# Fitting an antibody to the aromatic and acidic face of a phosphorylase domain

This site posed a mixed chemical problem: exposed aromatic rings, which favor nonpolar cover, lay close to carboxylates, which are costly to bury without polar partners. The target was a 1,3-beta-galactosyl-N-acetylhexosamine phosphorylase C-terminal domain-containing protein from Bacillota, possibly just one domain of it, and the binder was an antibody Fv. All structures and outcomes here were computed, and none came from an experiment.

Target sequence: MQCLYQAHDEESLHKWFSSNFNVEVRAYVKNGNYCVVNNTYEPQFTTVYKGDGTSFDLDLEANEIIWYEI

Starting design: VH: QVQLPESGPRLVKPSETLSLTCSVSGELDPSNVYEWTWIRQHPGKGLEWIGNIISEEFQYYSPSLKTRLTISIDTSKNQFYLRLNSATAADTAVYYCARKVTEYVSRGRYEKRYDVWGQGTTVTVSS VL: DIVMTQSPLSLPVTPGEPASISCRSSQSLLDSNGNNLLDWYLQKPGQSPQLLIYLASNRFSGVPDRFSGSGSGTYFTLKISRVEAEDVGVYYCMQHLQLPATFGQGTKVEIK

Structure prediction before any mutation:
Amino acid sequence: MQCLYQAHDEESLHKWFSSNFNVEVRAYVKNGNYCVVNNTYEPQFTTVYKGDGTSFDLDLEANEIIWYEI
Amino acid sequence: QVQLPESGPRLVKPSETLSLTCSVSGELDPSNVYEWTWIRQHPGKGLEWIGNIISEEFQYYSPSLKTRLTISIDTSKNQFYLRLNSATAADTAVYYCARKVTEYVSRGRYEKRYDVWGQGTTVTVSS
Amino acid sequence: DIVMTQSPLSLPVTPGEPASISCRSSQSLLDSNGNNLLDWYLQKPGQSPQLLIYLASNRFSGVPDRFSGSGSGTYFTLKISRVEAEDVGVYYCMQHLQLPATFGQGTKVEIK
């Protein structure tokens, strides 16, 4: 399991954020992908905000990790 | 049930900072996602979405106001705030706070709506 | 930004008549879950906007059943089956698929 990066940069631009505290977004910027991770033993729901004004909703099973391309 | 009264000075001088407070009353469902939003309406005109805050770590600002706008939240007081620097007459408007909720219904089904609006507060920017 | 265009901008009606308002977006409002992120609001004179319809077709709690919404993608319609005096005001559509959320110009409904 590998998640690379939470963006720590200038306000608002290209900042990934998960609304559910139990769900993390980790970016692999050098490789051009990111993952969304449910760190709990229960199903979780979150909205992932990308900082550019777009977002998507996501269901994750217990301990699920889903990979996306940037 | 949930109410979003706005408060703050009604008259702001040009070049000064416009500052408003939205107080959140009522119970929130911790399983929902909430976006705490500022929307304004210029005299005799339509509605303009200006920015939101989801947490202390995430805000989004309309590109037209981004360089002058700060939105912040104080969860211990159940309040969120608007600061708009370098006010001009073009900022004269009724300012509303509003809440967007995302409600999980079932897998792959989410309901989204702006369900609660404040009563609005008029801010005039004038010498 | 997604541009929202309403028609008509002014709509005089006789009480008891139906009314129809359209809203067109410059791009599809469908999200990845198949929802159209399009709301309808009424702003009565001197009041803040109030939600009527969300997700294009869902009537909000407490809204009379004479209001209905339909449409998908880029074209949406709000219908009032029989207009009542209390329905006067300005109707707005709003998209919130992409920030900033954007509103139509408004349709002023008034009794003729």
């Amino acid at each position: 399991m590998q998640c690379l990066y939470q963006a720590h940069d200038e306000e608002s631009l290209h900042k990934w954020f998960s609304s559910n505290f139990n769900v993390e977004v980790r970016a692999y910027v050098k490789n051009g992908n990111y993952c969304v991770v449910n760190n709990t033993y229960e199903p979780q729901f979150t909205t992932v905000y990308k900082g550019d004004g777009t977002s998507f909703d996501l269901d994750l099973e217990a301990n699920e990790i889903i990979w996306y391309e940037i | 049930q949930v109410q979003l009264p706005e408060s703050g000075p009604r008259l702001v001088k040009p070049s000064e900072t416009l500052s408003l407070t939205c107080s959140v009353s009522g119970e929130l469902d911790p399983s929902n996602v909430y976006e705490w939003t500022w929307i304004r309406q210029h005299p005799g005109k339509g509605l303009e979405w200006i920015g939101n805050i989801i947490s202390e770590e995430f805000q989004y600002y309309s590109p037209s106001l981004k360089t002058r706008l700060t939105i912040s939240i104080d969860t211990s007081k159940n309040q969120f705030y608007l600061r708009l620097n370098s006010a001009t007459a073009a900022d004269t408007a009724v300012y509303y706070c509003a809440r967007k909720v995302t409600e999980y219904v079932s897998r792959g089904r989410y309901e989204k709506r702006y369900d609660v609006w404040g009563q609005g507060t008029t801010v005039t920017v004038s010498s | 930004d997604i541009v929202m265009t309403q028609s008509p901008l002014s709509l005089p009606v006789t009480p008891g008549e139906p009314a129809s308002i359209s809203c067109r977006s410059s791009q599809s409002l469908l999200d990845s879950n198949g929802n159209n992120l399009l709301d309808w609001y009424l702003q009565k004179p001197g009041q803040s906007p109030q939600l009527l319809i969300y997700l294009a077709s869902n009537r909000f709690s407490g809204v009379p059943d004479r209001f209905s919404g339909s449409g998908s993608g880029t074209y949406f319609t709000l219908k009032i089956s029989r207009v009542e005096a209390e329905d006067v005001g300005v109707y707005y559509c709003m998209q919130h698929l992409q920030l900033p959320a954007t509103f139509g110009q408004g349709t002023k409904v008034e009794i003729k």

Numbering is sequential along each chain and follows no antibody scheme. Binder residues carry a VH or VL prefix, and all others belong to the target.

At the start, CDR-H1 and CDR-H2 covered target F17 and Y49, while CDR-H3 lay against F45 and the acidic run of D57, D59 and E61. VL reached target D57 and G53. Each round edited the current lead, initially the starting design.

## The D57 edge and the F17/Y49 patch

Round 1 made VL D31L, replacing a carboxylate that sat near the like charge of target D57. Predicted affinity decreased, and the edit was dropped. The leucine only grazed D57, VH F58 and VH Y60 lost their packing on target G51, and VH Y104 lost its hydrogen bond to D59. Any relief of repulsion was apparently outweighed by a shift across the interface.

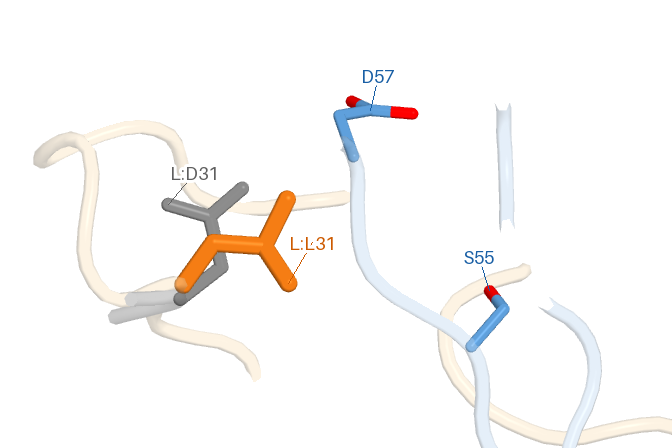
VL D31L beside target S55 and D57, with the old side chain gray, the new one orange and target residues blue. These views use one predicted model apiece and draw its polar contacts as dashes; the discussion ignores those that don't recur across predictions.

Round 2 tried VH E35W+G108L. The glutamate had packed against and hydrogen-bonded to target Y49, and the glycine backbone had bonded to D59. The pair was expected to hurt badly and was discarded. The variant could not be placed reliably on the target. A bulky indole displacing the polar partner of Y49 was a plausible cause, though neither edit was tested alone.

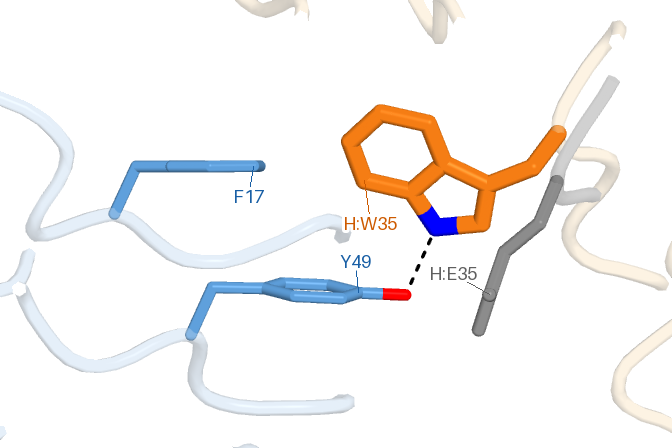
VH E35W with target F17 and Y49.

In round 3, VH S55T+G108K changed a serine resting on target F17 and the same glycine bonded to D59. Predicted affinity hardly moved, so the current lead stayed. Both contacts survived, and VH F58 gained target K15, while VH Y60 lost G51 and VH Y104 lost its bond to D59. A backbone hydrogen bond needs no particular side chain, which may explain why lysine was accommodated.

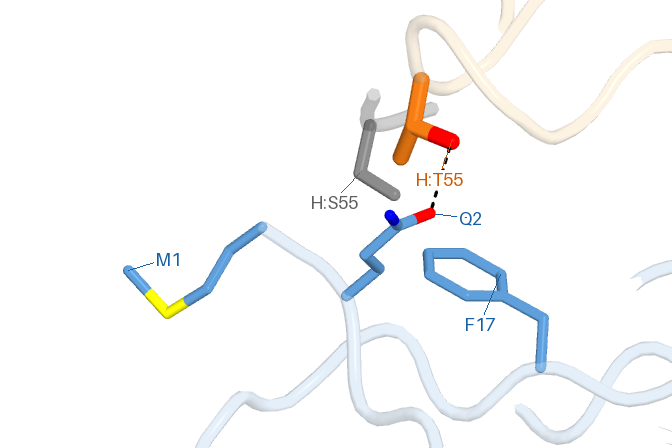
VH S55T with target M1, Q2 and F17.

Round 4 introduced VH I54V+S55G in CDR-H2, where the isoleucine had covered target F17 and Y49 and the serine had touched F17. These edits were expected to enhance affinity, and the variant became the current lead. Valine still met both rings, glycine scarcely reached F17, and VH Y60 lost contact with G51. With no contact added, the benefit may have come from an easier loop conformation, but this round alone could not assign it to either edit.

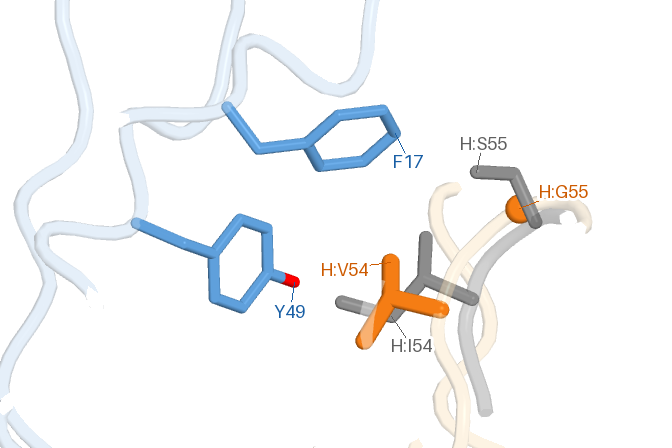
VH I54V+S55G beside target F17 and Y49.

Round 5 made VL D31T, again replacing the aspartate near target D57. Predicted affinity fell sharply, and the aspartate was kept. Threonine found no lasting contact, and nearby VL N33 lost its hydrogen bond to D57. Together with the leucine result, this suggested that the aspartate helped position CDR-L1 despite its charge.

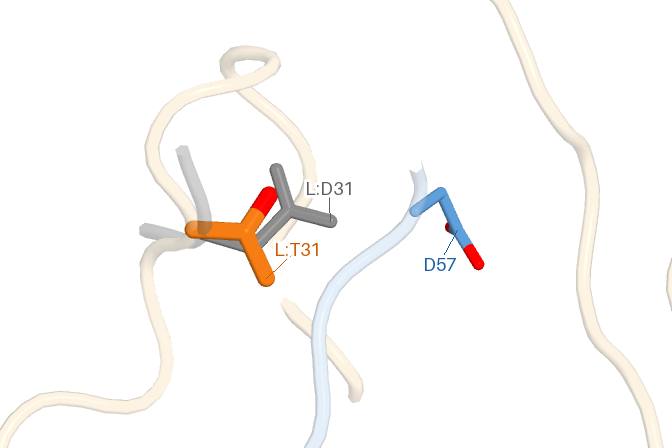
VL D31T with target D57.

## CDR-H1, CDR-H2 and the flanking loops

Round 6 tested VH N32G, at a CDR-H1 residue with no consistent target contact. The edit was expected to reduce affinity greatly and was not retained. Glycine made no stable contact either, so the contacts did not explain the result. Added flexibility may have unsettled the loop carrying VH V33 and VH E35.

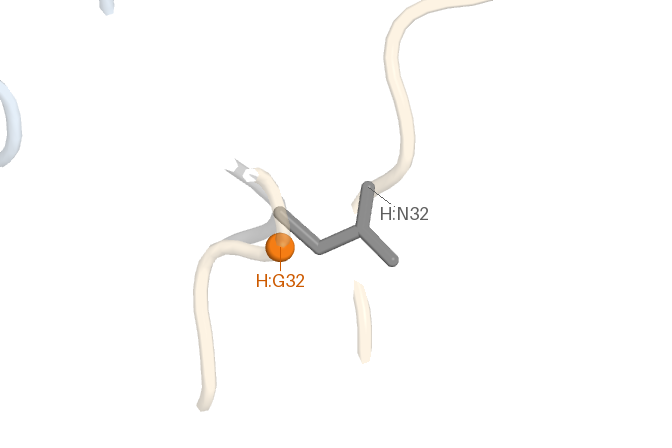
VH N32G, with no target residue near enough to be drawn.

Round 7 applied VH V54I, restoring isoleucine where valine lay against target F17 and Y49. Predicted affinity was about the same, and the current lead kept valine. Isoleucine covered both rings, and VH V33 and VH T102 picked up target F45. Since the two branched residues were nearly interchangeable, VH S55G was the likely source of the gain in round 4.

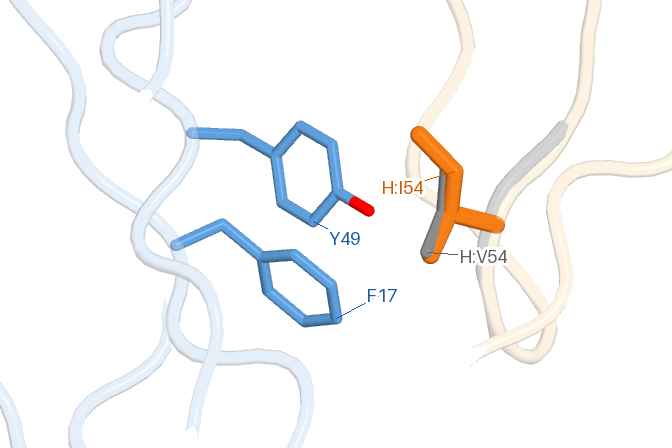
VH V54I with target F17 and Y49, the old binder superposed on the new pose.

Round 8 combined VH F58L+R107N. The phenylalanine had packed against target F17 and Y49, while the CDR-H3 arginine had lain along D59 and formed a salt bridge with E61. A large decrease in predicted affinity ruled the pair out. No dependable binding geometry emerged. Losing the aromatic ring, the positive charge or both could have been responsible.

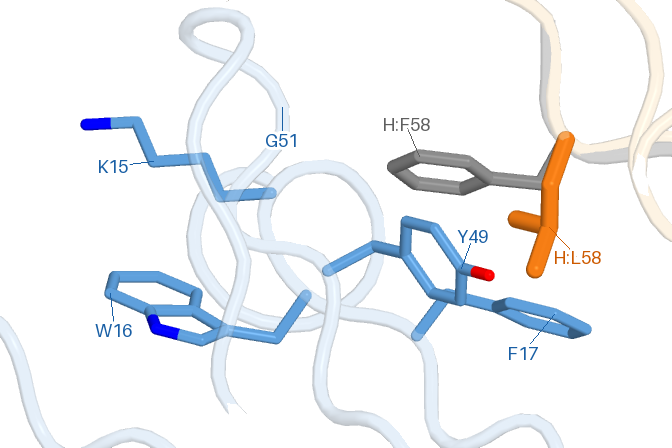
VH F58L laid onto the earlier design's pose, with target K15, W16, F17, Y49 and G51.

In round 9, VH Y60H+R107V replaced a tyrosine lying over target D52 and G53 and the arginine paired with E61. This was expected to hurt severely, and the current lead stood. The modelled complex was too uncertain for contacts to be read. Rounds 8 and 9 both removed the salt bridge, hinting that it mattered, but each also altered a CDR-H2 aromatic.

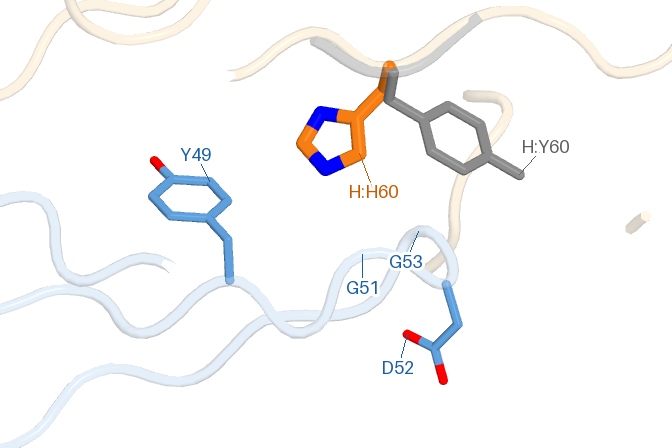
VH Y60H laid onto the earlier design's pose, with target Y49, G51, D52 and G53.

Round 10 made VH V54M + VL S32Y. The valine had contacted target F17 and Y49, and the serine had only brushed F56. Predicted affinity dropped steeply, and neither edit was kept. The binder had no well-defined placement. Both new side chains were larger, so crowding at either site was possible.

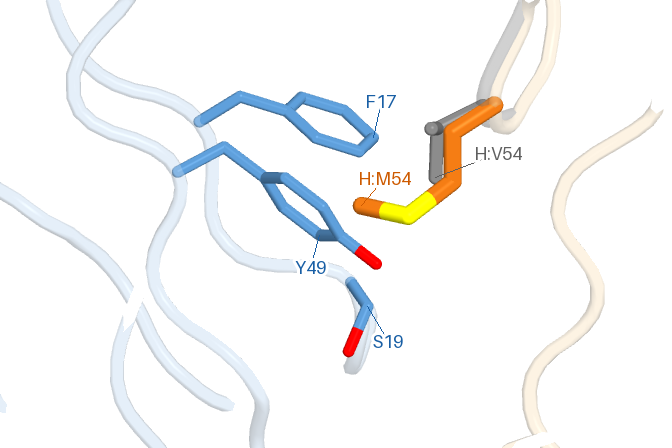
VH V54M laid onto the earlier design's pose, with target F17, S19 and Y49.

## F45 and the acidic strand

Round 11 tried VH Y110W in CDR-H3. The tyrosine had packed against target F45, D57 and D59 and hydrogen-bonded to D59. Predicted affinity increased, making this variant the current lead. Tryptophan gave up that bond and lay on D57 and L58, while VH Y104 gained packing on D59. The broader ring probably fitted the strand well enough to outweigh the lost bond, especially as D59 had other partners.

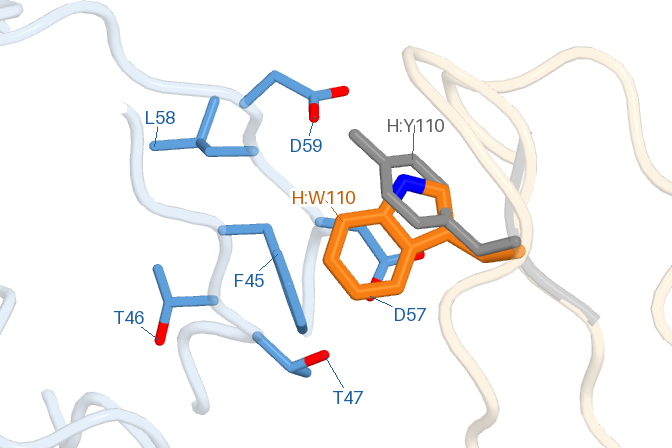
VH Y110W with target F45, T46, T47, D57, L58 and D59.

Round 12 made VH Y104W, at a tyrosine that touched target F45 and D59 and donated a hydrogen bond to the latter. The edit was expected neither to help nor to hurt, and was left out. Tryptophan retained the F45 packing and the D59 bond, though not the D59 packing. Either aromatic donor seemed able to do the job.

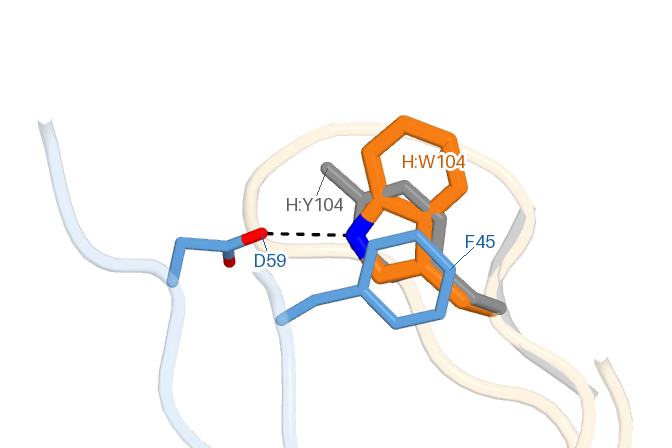
VH Y104W beside target F45 and D59.

In round 13, VH S31G removed a CDR-H1 side chain that just skimmed target F45. Predicted affinity was essentially unchanged, and serine stayed. Glycine made similarly faint contact, suggesting that this side chain contributed little.

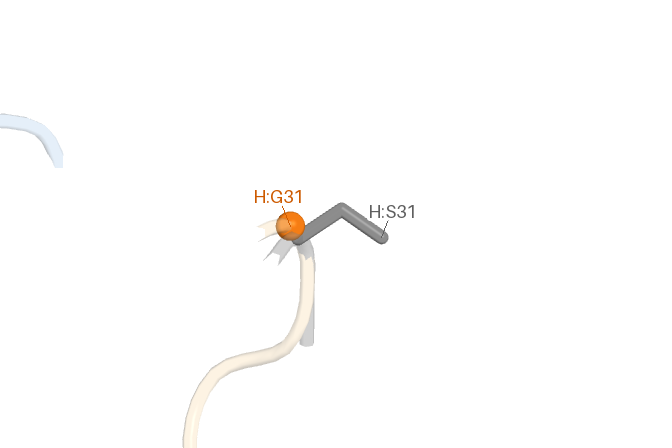
VH S31G, with no target residue within drawing range.

Round 14 tested VH W110L, replacing the indole on target D57 and L58. This was expected to reduce affinity strongly, so tryptophan remained. Leucine touched F45 and D57 but not L58, and VH T102 gained contact with F45. The order of tryptophan, then tyrosine, then leucine suggested that the position rewarded a broad, flat surface more than hydrophobicity alone.

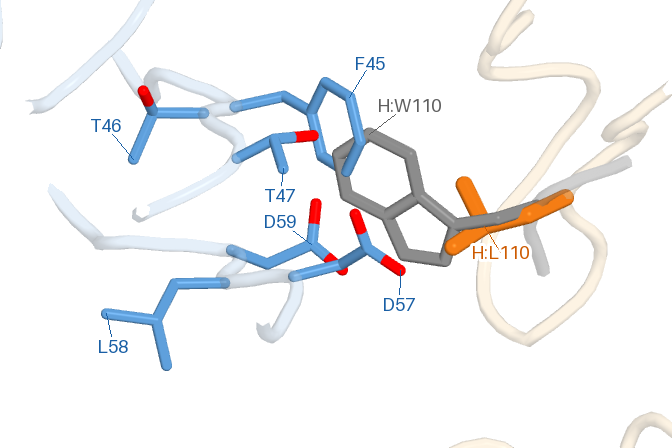
VH W110L with target F45, T46, T47, D57, L58 and D59.

## The partners of Y49, D57 and D59

Round 15 paired VH E35N + VL D31F, changing the glutamate bonded to target Y49 and the aspartate near D57. Predicted affinity decreased greatly, and both edits were dropped. No trustworthy pose was obtained. Asparagine may have been too short to reach Y49, and phenylalanine may have disturbed CDR-L1, but their effects could not be separated.

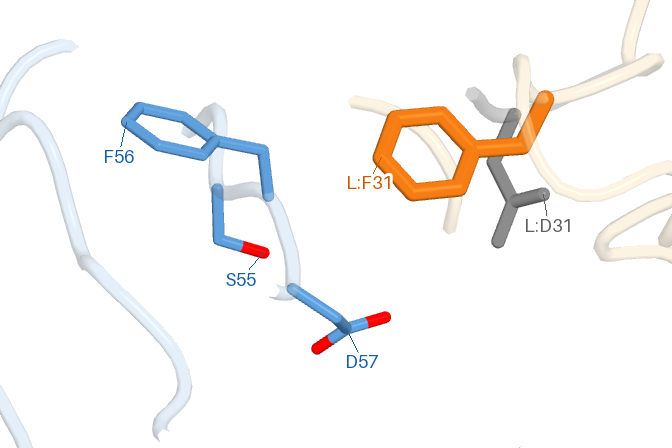
VL D31F laid onto the earlier design's pose, with target S55, F56 and D57.

Round 16 made VH Y104D, at the tyrosine spanning target F45 and D59. The edit was expected to hurt considerably and was set aside. Aspartate still touched F45 but placed a negative charge beside D59 where the hydrogen bond had been. VH V33 traded Y49 for F45, VH T102 also gained F45, and VL N33 lost its bond to D57. Repulsion and the missing ring probably shifted the binder.

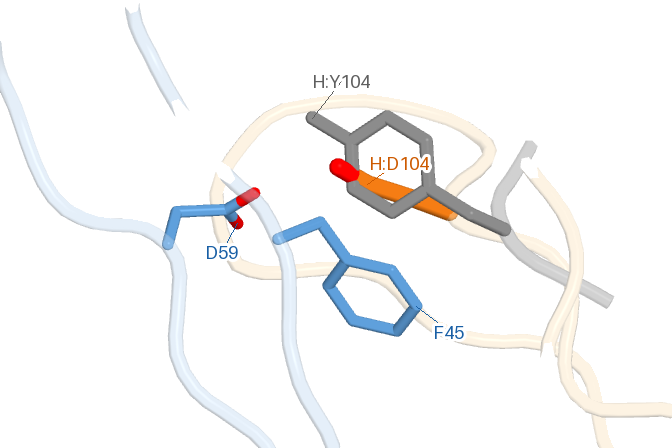
VH Y104D beside target F45 and D59.

Round 17 tried VH V54T, at the valine against target F17 and Y49. Predicted affinity fell far below that of the current lead, which was retained. The variant's position on the target was uncertain. Threonine has nearly the shape of valine, so the likely cost was burying a hydroxyl against two aromatic rings, where nonpolar valine and isoleucine had both fitted.

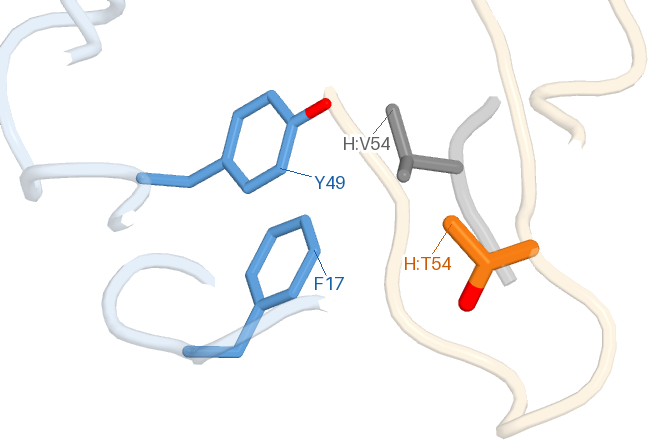
VH V54T with target F17 and Y49.

## The whole interface

The best design carried VH I54V+S55G+Y110W with VL unchanged. Its predicted affinity was far higher than that of the starting design, and its interface was modelled with moderate confidence.

Final design: VH: QVQLPESGPRLVKPSETLSLTCSVSGELDPSNVYEWTWIRQHPGKGLEWIGNIVGEEFQYYSPSLKTRLTISIDTSKNQFYLRLNSATAADTAVYYCARKVTEYVSRGRWEKRYDVWGQGTTVTVSS VL: DIVMTQSPLSLPVTPGEPASISCRSSQSLLDSNGNNLLDWYLQKPGQSPQLLIYLASNRFSGVPDRFSGSGSGTYFTLKISRVEAEDVGVYYCMQHLQLPATFGQGTKVEIK

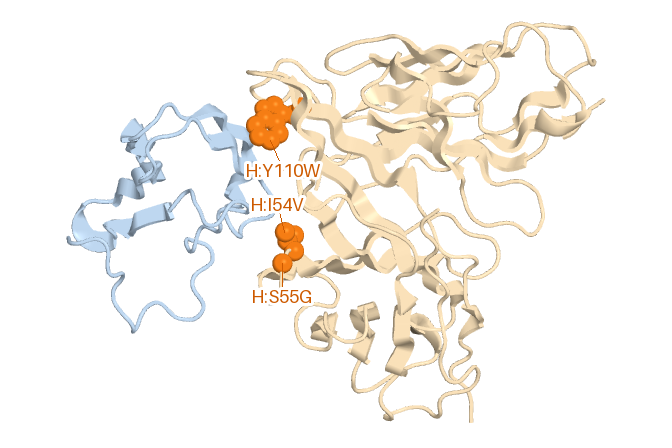
The final complex, with the target pale blue, the binder pale orange and side chains that differ from the start as orange spheres.

At target F17 and Y49, the predictions favored a branched nonpolar residue at VH 54, either valine or isoleucine, followed by glycine at VH 55. VH E35 supplied a hydrogen bond to Y49, with VH V33, VH F58 and VH Y60 covering the patch and adjoining loops. Keeping the glutamate and both aromatics looked prudent, although they were changed only in paired edits.

Along the acidic strand, the predictions favored tryptophan at VH 110 and an aromatic hydrogen-bond donor, tyrosine or tryptophan, at VH 104. The best model also kept salt bridges from VH R107 to target E61 and from VH K112 to D57, a hydrogen bond from VL N33 to D57, and backbone bonds from VH G108 to D59 and from VL L99 to G53.

The predictions disfavored a polar group at VH 54, an acid at VH 104 and leucine at VH 110. They also argued against replacing VH N32 with glycine or exchanging VL D31 for the uncharged residues tried, even though the first made no stable target contact and the second faced a like charge.